# Reshaping a minibinder against a Clostridium AraC family domain

The target was an AraC family ligand binding domain-containing protein from Clostridium.

Target sequence: MNKSKINYYYKDMPDKNFFVDIFEVKVNKLGATFEENWHEHLQFFYFIQGSALIRCNYKSIHVKAGDFIIVNSNELHYCESLCDNLIYYIIRVDLSFLFSSQMDSCQTKFMVPLAKNLILFKNLVRNDKDILNCADKIIEEYFSKGLDMNWL

Starting minibinder: MSEDEEERREYLNELLGDLELDPEDRKEVIEAMLDAVENGKTPEEAYKELREYGFSDKDAFKIAGFIVSIVRQNSPEEVLDFIKDYIEENQ

Predicted complex (target, then binder):
Amino acid sequence: MNKSKINYYYKDMPDKNFFVDIFEVKVNKLGATFEENWHEHLQFFYFIQGSALIRCNYKSIHVKAGDFIIVNSNELHYCESLCDNLIYYIIRVDLSFLFSSQMDSCQTKFMVPLAKNLILFKNLVRNDKDILNCADKIIEEYFSKGLDMNWL
Amino acid sequence: MSEDEEERREYLNELLGDLELDPEDRKEVIEAMLDAVENGKTPEEAYKELREYGFSDKDAFKIAGFIVSIVRQNSPEEVLDFIKDYIEENQ
């Protein structure tokens, strides 16, 4: 059954028991890869192959393999493939879940302002080896546990 | 005109053009932008108000996202200047 994972007009909630969703997107033609949307979750794009135009808050950014995009909570975003072999990951994080499960006050001091847009990240991260290494590790761990991250 | 102002204007023209809004609906979008500047609306609040006015789910969602993006990325003075210029240009 082919189901599109591209359109997020609504807050389609991922599994409520898990604070991270990761999707691999493979696009074999030019054009929009999803419809422009916004949502509460913090989201990242990690471009693996090809090139694209990504738009955050009406501002366009040309991206290529190795580029990393941070989409702040409730930021309007859109992606358009500029090639026929685009591959990227979407990483989506539910910050509200982290507040309820963490006792570390340092994490609470930063995560609450991020969720309330009191702290905003710059959208483009380029040539930052440490961030890319972290992204690679997170993606590897996510998929190495199989299709079902619910271990109960 | 700055590059950011040009991008805002081009995006709004594309958005409103793609939606084929009549003048009354365009006025409602402008009023929603003014309200968001004055009251600091979240995207969800702006969306709900546009839905109550009569925009479809899809249209209200896109318009609310833009409104809040403009308010978040600019000072109130810059947003008000943008709205004023947009109204004058699209009489």
């Amino acid at each position: 059954m082919n189901k599109s994972k591209i359109n997020y007009y609504y807050k389609d909630m991922p599994d409520k028991n898990f604070f991270v969703d990761i999707f691999e997107v493979k696009v074999n033609k030019l054009g929009a890869t999803f419809e422009e949307n916004w949502h509460e979750h913090l989201q990242f794009f990690y471009f693996i192959q090809g090139s694209a135009l990504i738009r955050c808050n009406y501002k366009s950014i040309h991206v290529k393999a190795g580029d990393f995009i941070i989409v702040n909570s409730n930021e309007l975003h859109y992606c358009e493939s500029l090639c026929d072999n685009l591959i990227y990951y979407i990483i989506r994080v539910d910050l509200s879940f982290l507040f309820s499960s963490q006792m570390d006050s340092c994490q609470t001091k930063f995560m609450v302002p991020l969720a309330k847009n009191l702290i905003l990240f710059k959208n483009l991260v380029r040539n930052d080896k440490d961030i890319l290494n972290c992204a690679d590790k997170i993606i590897e761990e996510y998929f190495s546990k199989g299709l079902d991250m619910n271990w109960l | 005109m700055s590059e950011d102002e040009e991008e805002r204007r081009e995006y709004l023209n594309e958005l409103l053009g793609d939606l084929e809004l009549d003048p009354e609906d365009r006025k409602e979008v402008i009023e929603a932008m003014l309200d968001a500047v004055e009251n600091g609306k979240t995207p969800e609040e702006a969306y709900k108000e546009l839905r109550e006015y009569g925009f479809s789910d899809k249209d209200a969602f896109k318009i609310a996202g833009f409104i809040v993006s403009i308010v978040r990325q600019n000072s109130p003075e810059e947003v008000l200047d943008f709205i004023k210029d947009y109204i004058e240009e699209n009489q």

Nothing was measured in the lab: every structure and every effect on binding was computed.

## Helices 3 and 4 near target W38

The R8K/F61I variant was predicted to gain affinity over the starting design, and became the parent. In helix 1, K8 lay against target Y58 as R8 had. In helix 4, the smaller I61 gave up F61's packing on target Y9 and N37 but kept the packing and backbone hydrogen bond with target W38. Elsewhere, binder D4 gained packing on target Y58, while binder Q73 and N74 lost contacts. These exchanges did not clearly explain the gain.

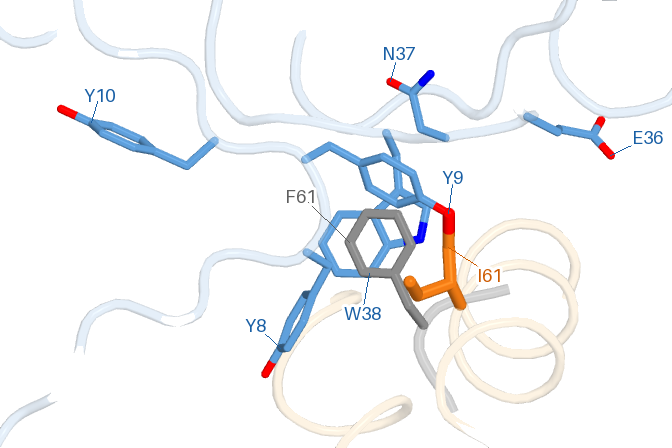
F61I near target Y9, N37 and W38, with the old side chain gray, the new one orange and target residues blue. These views use one predicted model apiece and draw its polar contacts as dashes; the text follows the consensus of the predictions, so the two can differ.

The Y47W/K48Y/G65L variant was modelled to bind far less tightly than the parent, with no reliable pose. Binder Y47 had rested on target Y8 and W38, K48 had lacked a steady contact, and G65 had grazed target W38 and L76. Larger side chains at 47 or 65 may have crowded the interface.

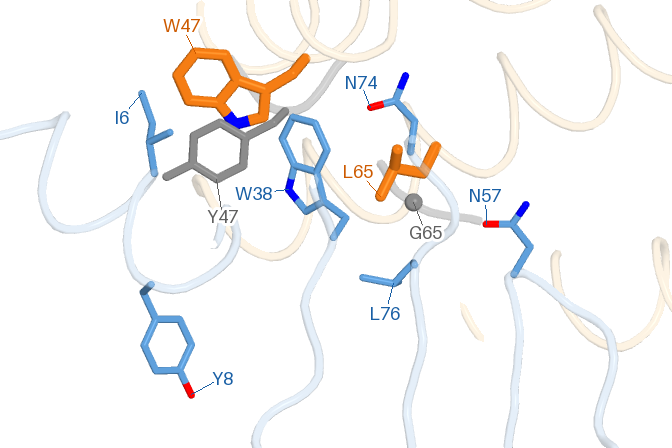
Y47W and G65L with target Y8, W38 and L76.

With K48W/K58E, predicted binding held steady, and the parent was kept. In helix 3, W48 found new packing on target M1, K3 and I6, and binder E44 and Y47 also reached I6. In helix 4, E58 lost the lysine's salt bridge to target E35 and only brushed target Y9. Gains and losses may have cancelled.

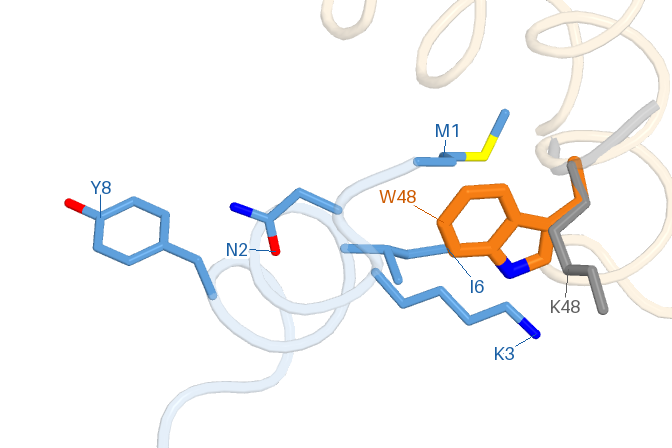
K48W beside target M1, K3 and I6.

## Helices 1 and 4 around target Y58

In silico, the E7L/F66D variant's affinity declined relative to the parent, and its placement was uncertain. Binder E7 and F66 had both packed against target Y58. Aspartate is costly to bury and cannot replace a phenyl ring's surface, making F66D a plausible cause.

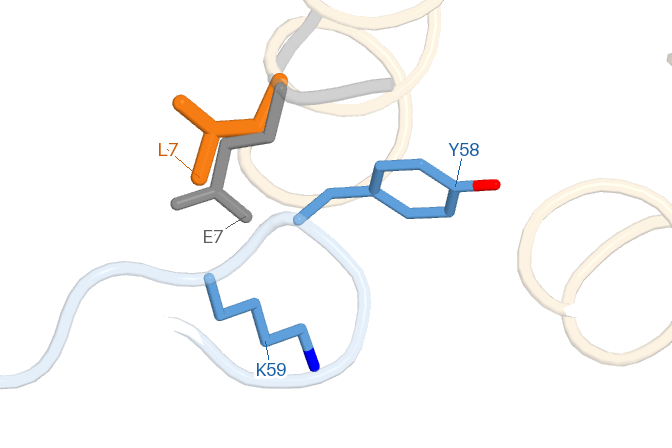
E7L with target Y58 and K59.

For E7K/V68I/Q73N, computed binding was weaker than the parent's. K7 lost the glutamate's packing on target Y58, and its positive charge may have been unwelcome near target K59. Neither valine nor isoleucine at 68 made a steady contact. The shorter N73 still skimmed target N57 and Y58, but no longer E75 or L120.

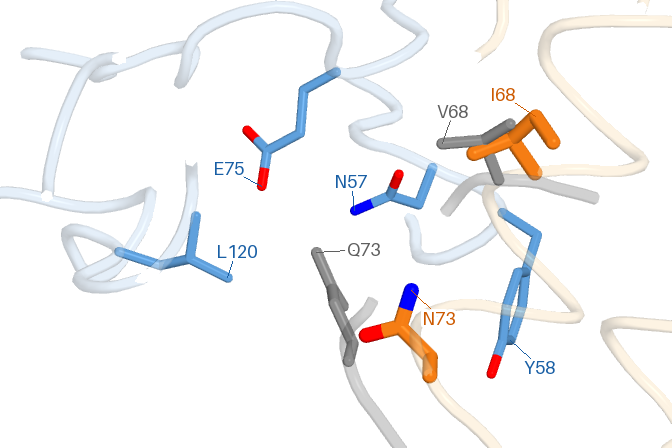
Q73N and V68I with target N57, Y58, E75 and L120.

The D4Y/K8F variant was predicted to lose affinity. Binder D4 had packed on and hydrogen-bonded to target Y58, and formed a salt bridge with target K59; Y4 merely leaned on K59. F8 hardly reached Y58, where the lysine had packed. New contacts from binder E14 to target R55 and binder Q73 to target N57 apparently did not compensate.

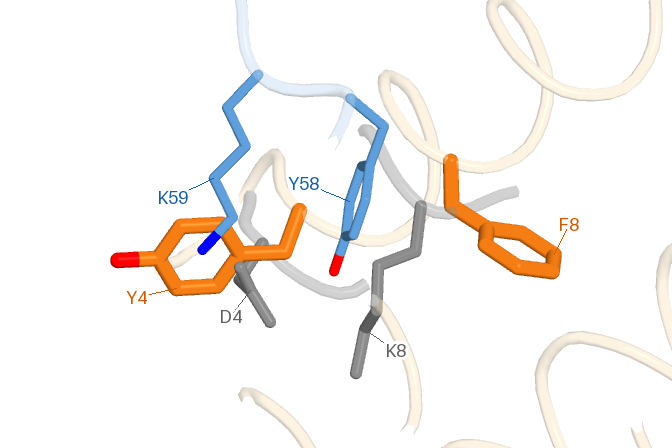
D4Y and K8F beside target Y58 and K59.

The modelled complex with E7D/S69R was much less tight than the parent's, and no dependable pose emerged. Binder E7 had lain against target Y58, while S69 had packed on and hydrogen-bonded to target N57. Arginine may have been too large for the serine's place, though shortening residue 7 could also have mattered.

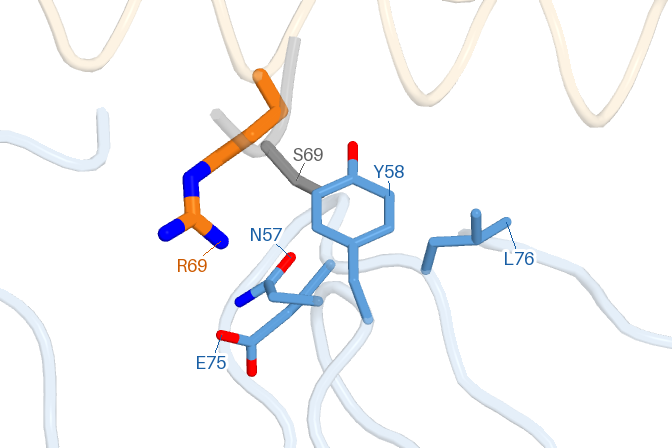
S69R among target N57, Y58, E75 and L76.

With L15V/P43Q/Q73K, binding dropped in the prediction. Binder residue 15 had no stable target contact before or after. Q43 kept the proline's packing on target W38 and N74 and added a hydrogen bond to N74's backbone. K73 turned the glutamine's glancing contacts into a salt bridge with target E75, and binder E7 paired with target K59. These added contacts left the decline unexplained.

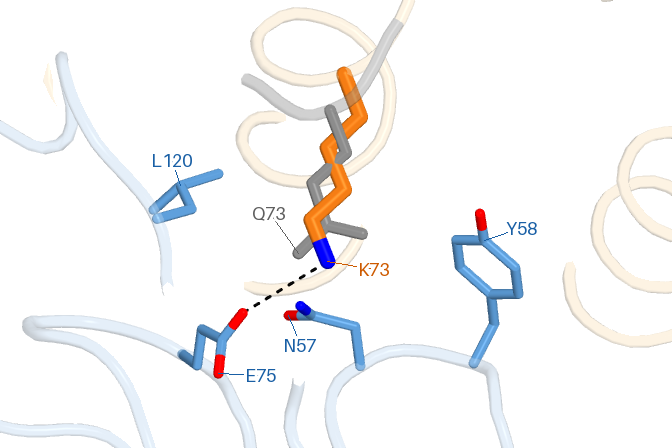
Q73K with target N57, Y58, E75 and L120.

The E3S/Y11R/R72F variant's computed affinity fell far below the parent's, without a trustworthy pose. Binder E3 had made no steady contact, but Y11 had hydrogen-bonded to target E36 and packed on target R55 and Y58. Binder R72 had packed on and hydrogen-bonded to target N117. Arginine at 11 might have been repelled by R55, and phenylalanine at 72 had no polar group to offer.

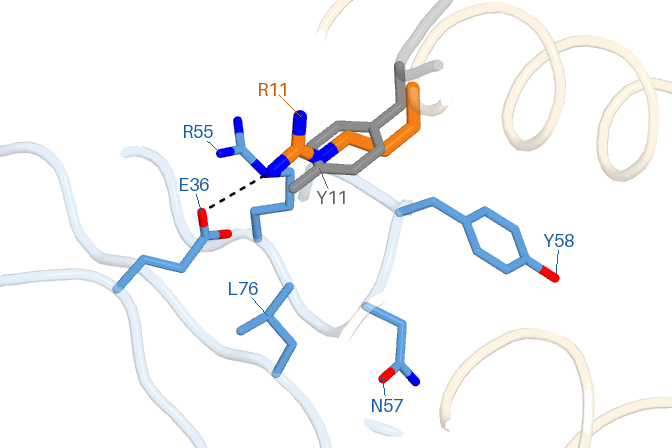
Y11R with target E36, R55 and Y58.

When Y11D/D57E/K58F was assessed, predicted binding was far weaker than the parent's, and the binder could not be placed with confidence. Binder D57 had only grazed target Y8. The other replacements removed K58's salt bridge to target E35 and put an acid where Y11 had hydrogen-bonded to target E36. Both variants at 11 suggested a need for tyrosine's ring and hydroxyl, though neither isolated it.

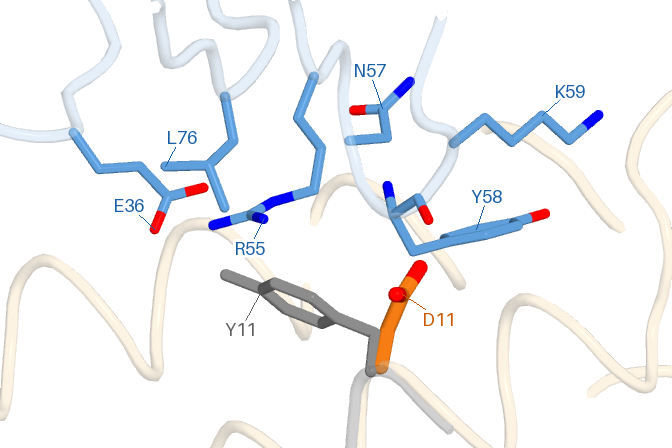
Y11D near target E36, R55 and Y58, with the variant laid onto the earlier design's pose.

## Target N74, W38 and the nearby glutamates

The P43Q/V68N/S69A variant was expected to gain affinity, and became the new parent. Q43, in helix 3, kept its packing on target W38 and traded the proline's packing on target N74 for a hydrogen bond to its backbone. N68 lightly touched that asparagine, where valine had made no steady contact. A69 lost the serine's hydrogen bond to target N57 but packed on both N57 and Y58, suggesting that small size mattered more than a hydroxyl. P43Q had also appeared in a variant predicted to be weaker, so it could not be credited alone.

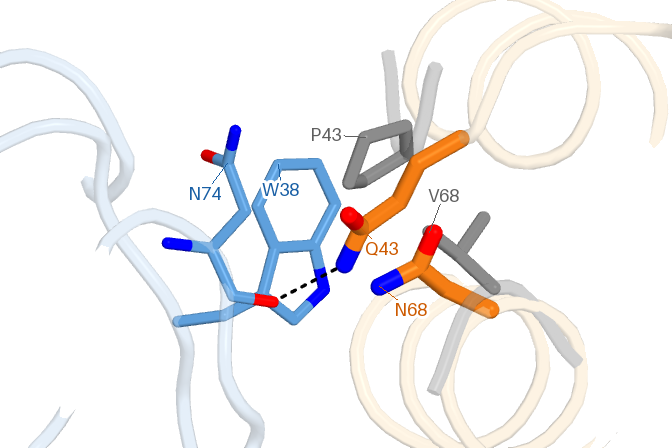
P43Q and V68N beside target W38 and N74.

The K8R/K58F/A64T variant was computed to bind much less tightly than the parent. R8 still packed on target Y58, and T64 hydrogen-bonded to target W38, which alanine had only brushed. F58 lay against target E35 as the lysine had, but could not offset its charge. Poor charge matching or crowding at 64 may have contributed, though the contacts hardly explained so large a drop.

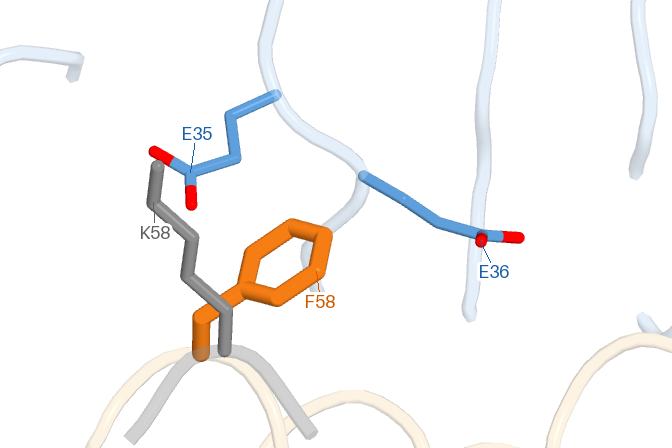
K58F with target E35 and E36.

With E44K/Y53R, modelled binding rose, and this variant became the parent. Binder E44 had scarcely touched target W38, and in the starting design it had sat near the like-charged target E40. K44 formed a salt bridge with E40 and packed on target Y9, W38 and E40. Residue 53 had no steady target contact either way, so the charge reversal was the likelier cause. Elsewhere, binder E14 paired with target R55, and binder R72 lost its packing on target N117.

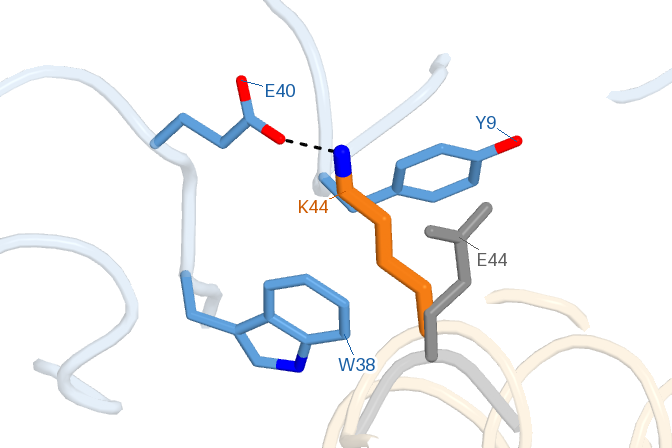
E44K with target Y9, W38 and E40.

## Across the Y58 and W38 patches

In silico, the E7S/F66K variant's affinity declined steeply relative to the parent. S7 still packed on target Y58, but K66 left that ring for target L76. Binder D4 lost its salt bridge to target K59, and binder Y11 lost its hold on target E36. As with F66D, a charge in place of the phenyl ring may have unsettled this patch.

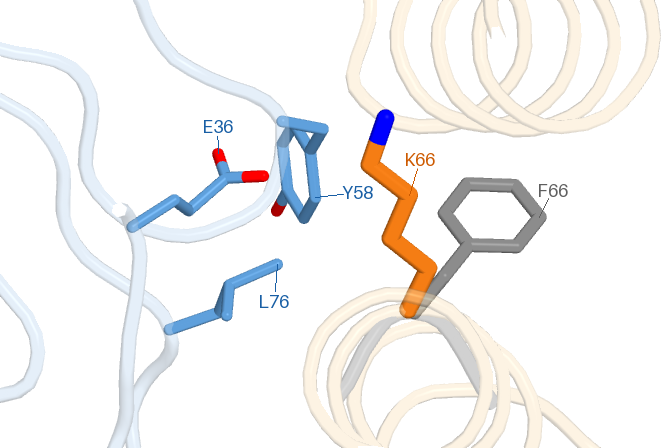
F66K among target E36, Y58 and L76.

For K8E/Y47L/K58D, predicted binding was far weaker than the parent's. The binder shifted, and although E8 added a hydrogen bond to target Y58, binder D4 lost hold of that residue. L47 kept the tyrosine's contact with target W38 but not Y9, and binder K44 slipped off W38. D58 gave up the salt bridge to target E35. K58E had been tolerated alongside K48W, so that bridge was probably not the whole explanation.

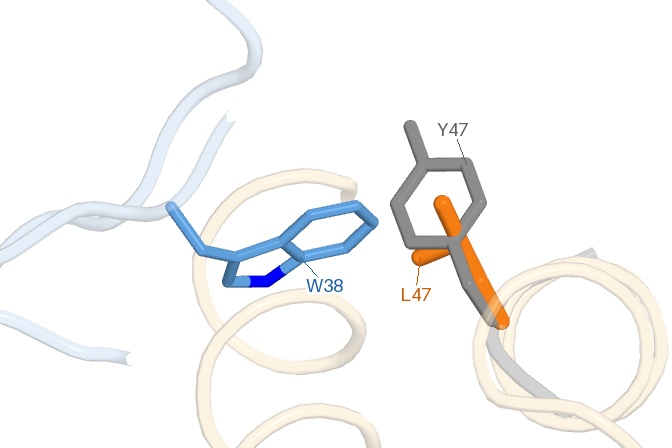
Y47L beside target W38, with the old binder laid onto the new pose.

The E7L/D57Q/E89D variant was predicted to keep about the parent's affinity, and was not carried forward. L7 packed on target Y58 as the glutamate had. Q57 grazed target S4 and Y8 rather than I6 and Y8, and residue 89, in helix 5, still had no steady contact. Leucine's acceptance at 7 pointed to F66D as the liability in the earlier pair.

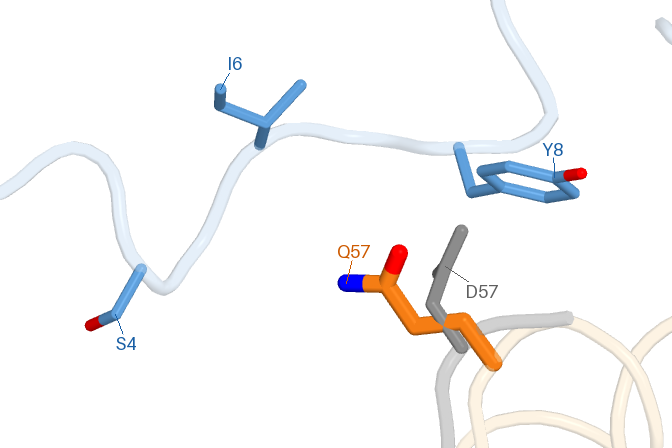
D57Q near target S4, I6 and Y8.

The modelled complex with Q43P/K62V was far less tight than the parent's. Proline packed on target W38 and N74 but could not donate the glutamine's hydrogen bond to the N74 backbone, which binder N68 now supplied. V62 still brushed target E36 and L76 but no longer E35. Losing Q43, or a positive charge near those glutamates, could have been responsible.

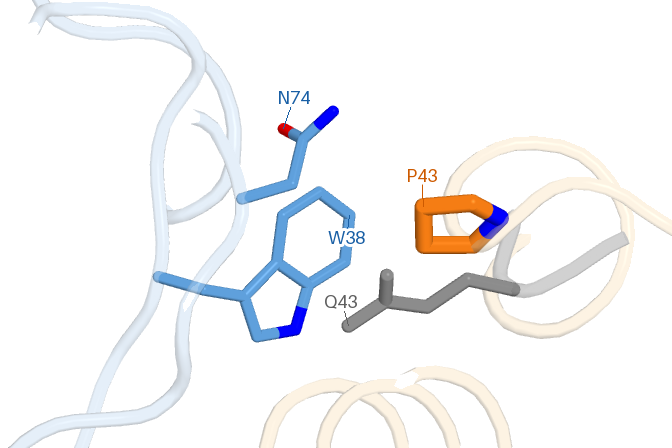
Q43P with target W38 and N74.

## What the target favored

The best design carried R8K/P43Q/E44K/Y53R/F61I/V68N/S69A. It was predicted to bind far better than the start, with a confidently modelled interface.

Final sequence: MSEDEEEKREYLNELLGDLELDPEDRKEVIEAMLDAVENGKTQKEAYKELRERGFSDKDAIKIAGFINAIVRQNSPEEVLDFIKDYIEENQ

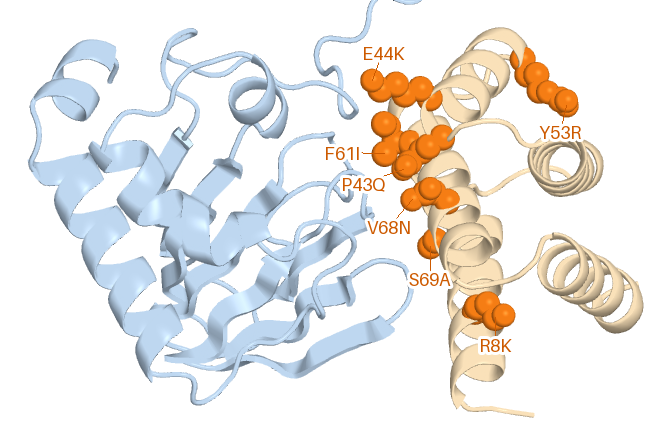
The final complex, with the target pale blue, the binder pale orange and side chains that differ from the start as orange spheres.

Replacements always came in groups, so each preference was an inference. Around target Y58, the predictions favored aromatic Y11 and F66, a small residue at 69, and further packing from K8, I70 and either glutamate or leucine at 7. Around target W38, they favored tyrosine at 47, hydrophobic I61, and a hydrogen bond donor at 43 reaching the backbone of target N74.

The favored charges complemented the target's: binder D4 and E14 faced target K59 and R55, while binder K44, K58 and R72 faced target E40, E35 and E75. The predictions argued against charged residues at 11 or 66, phenylalanine at 58, and probably bulk at 65 or 69. Extra hydrogen bonds or salt bridges did not by themselves ensure better predicted binding.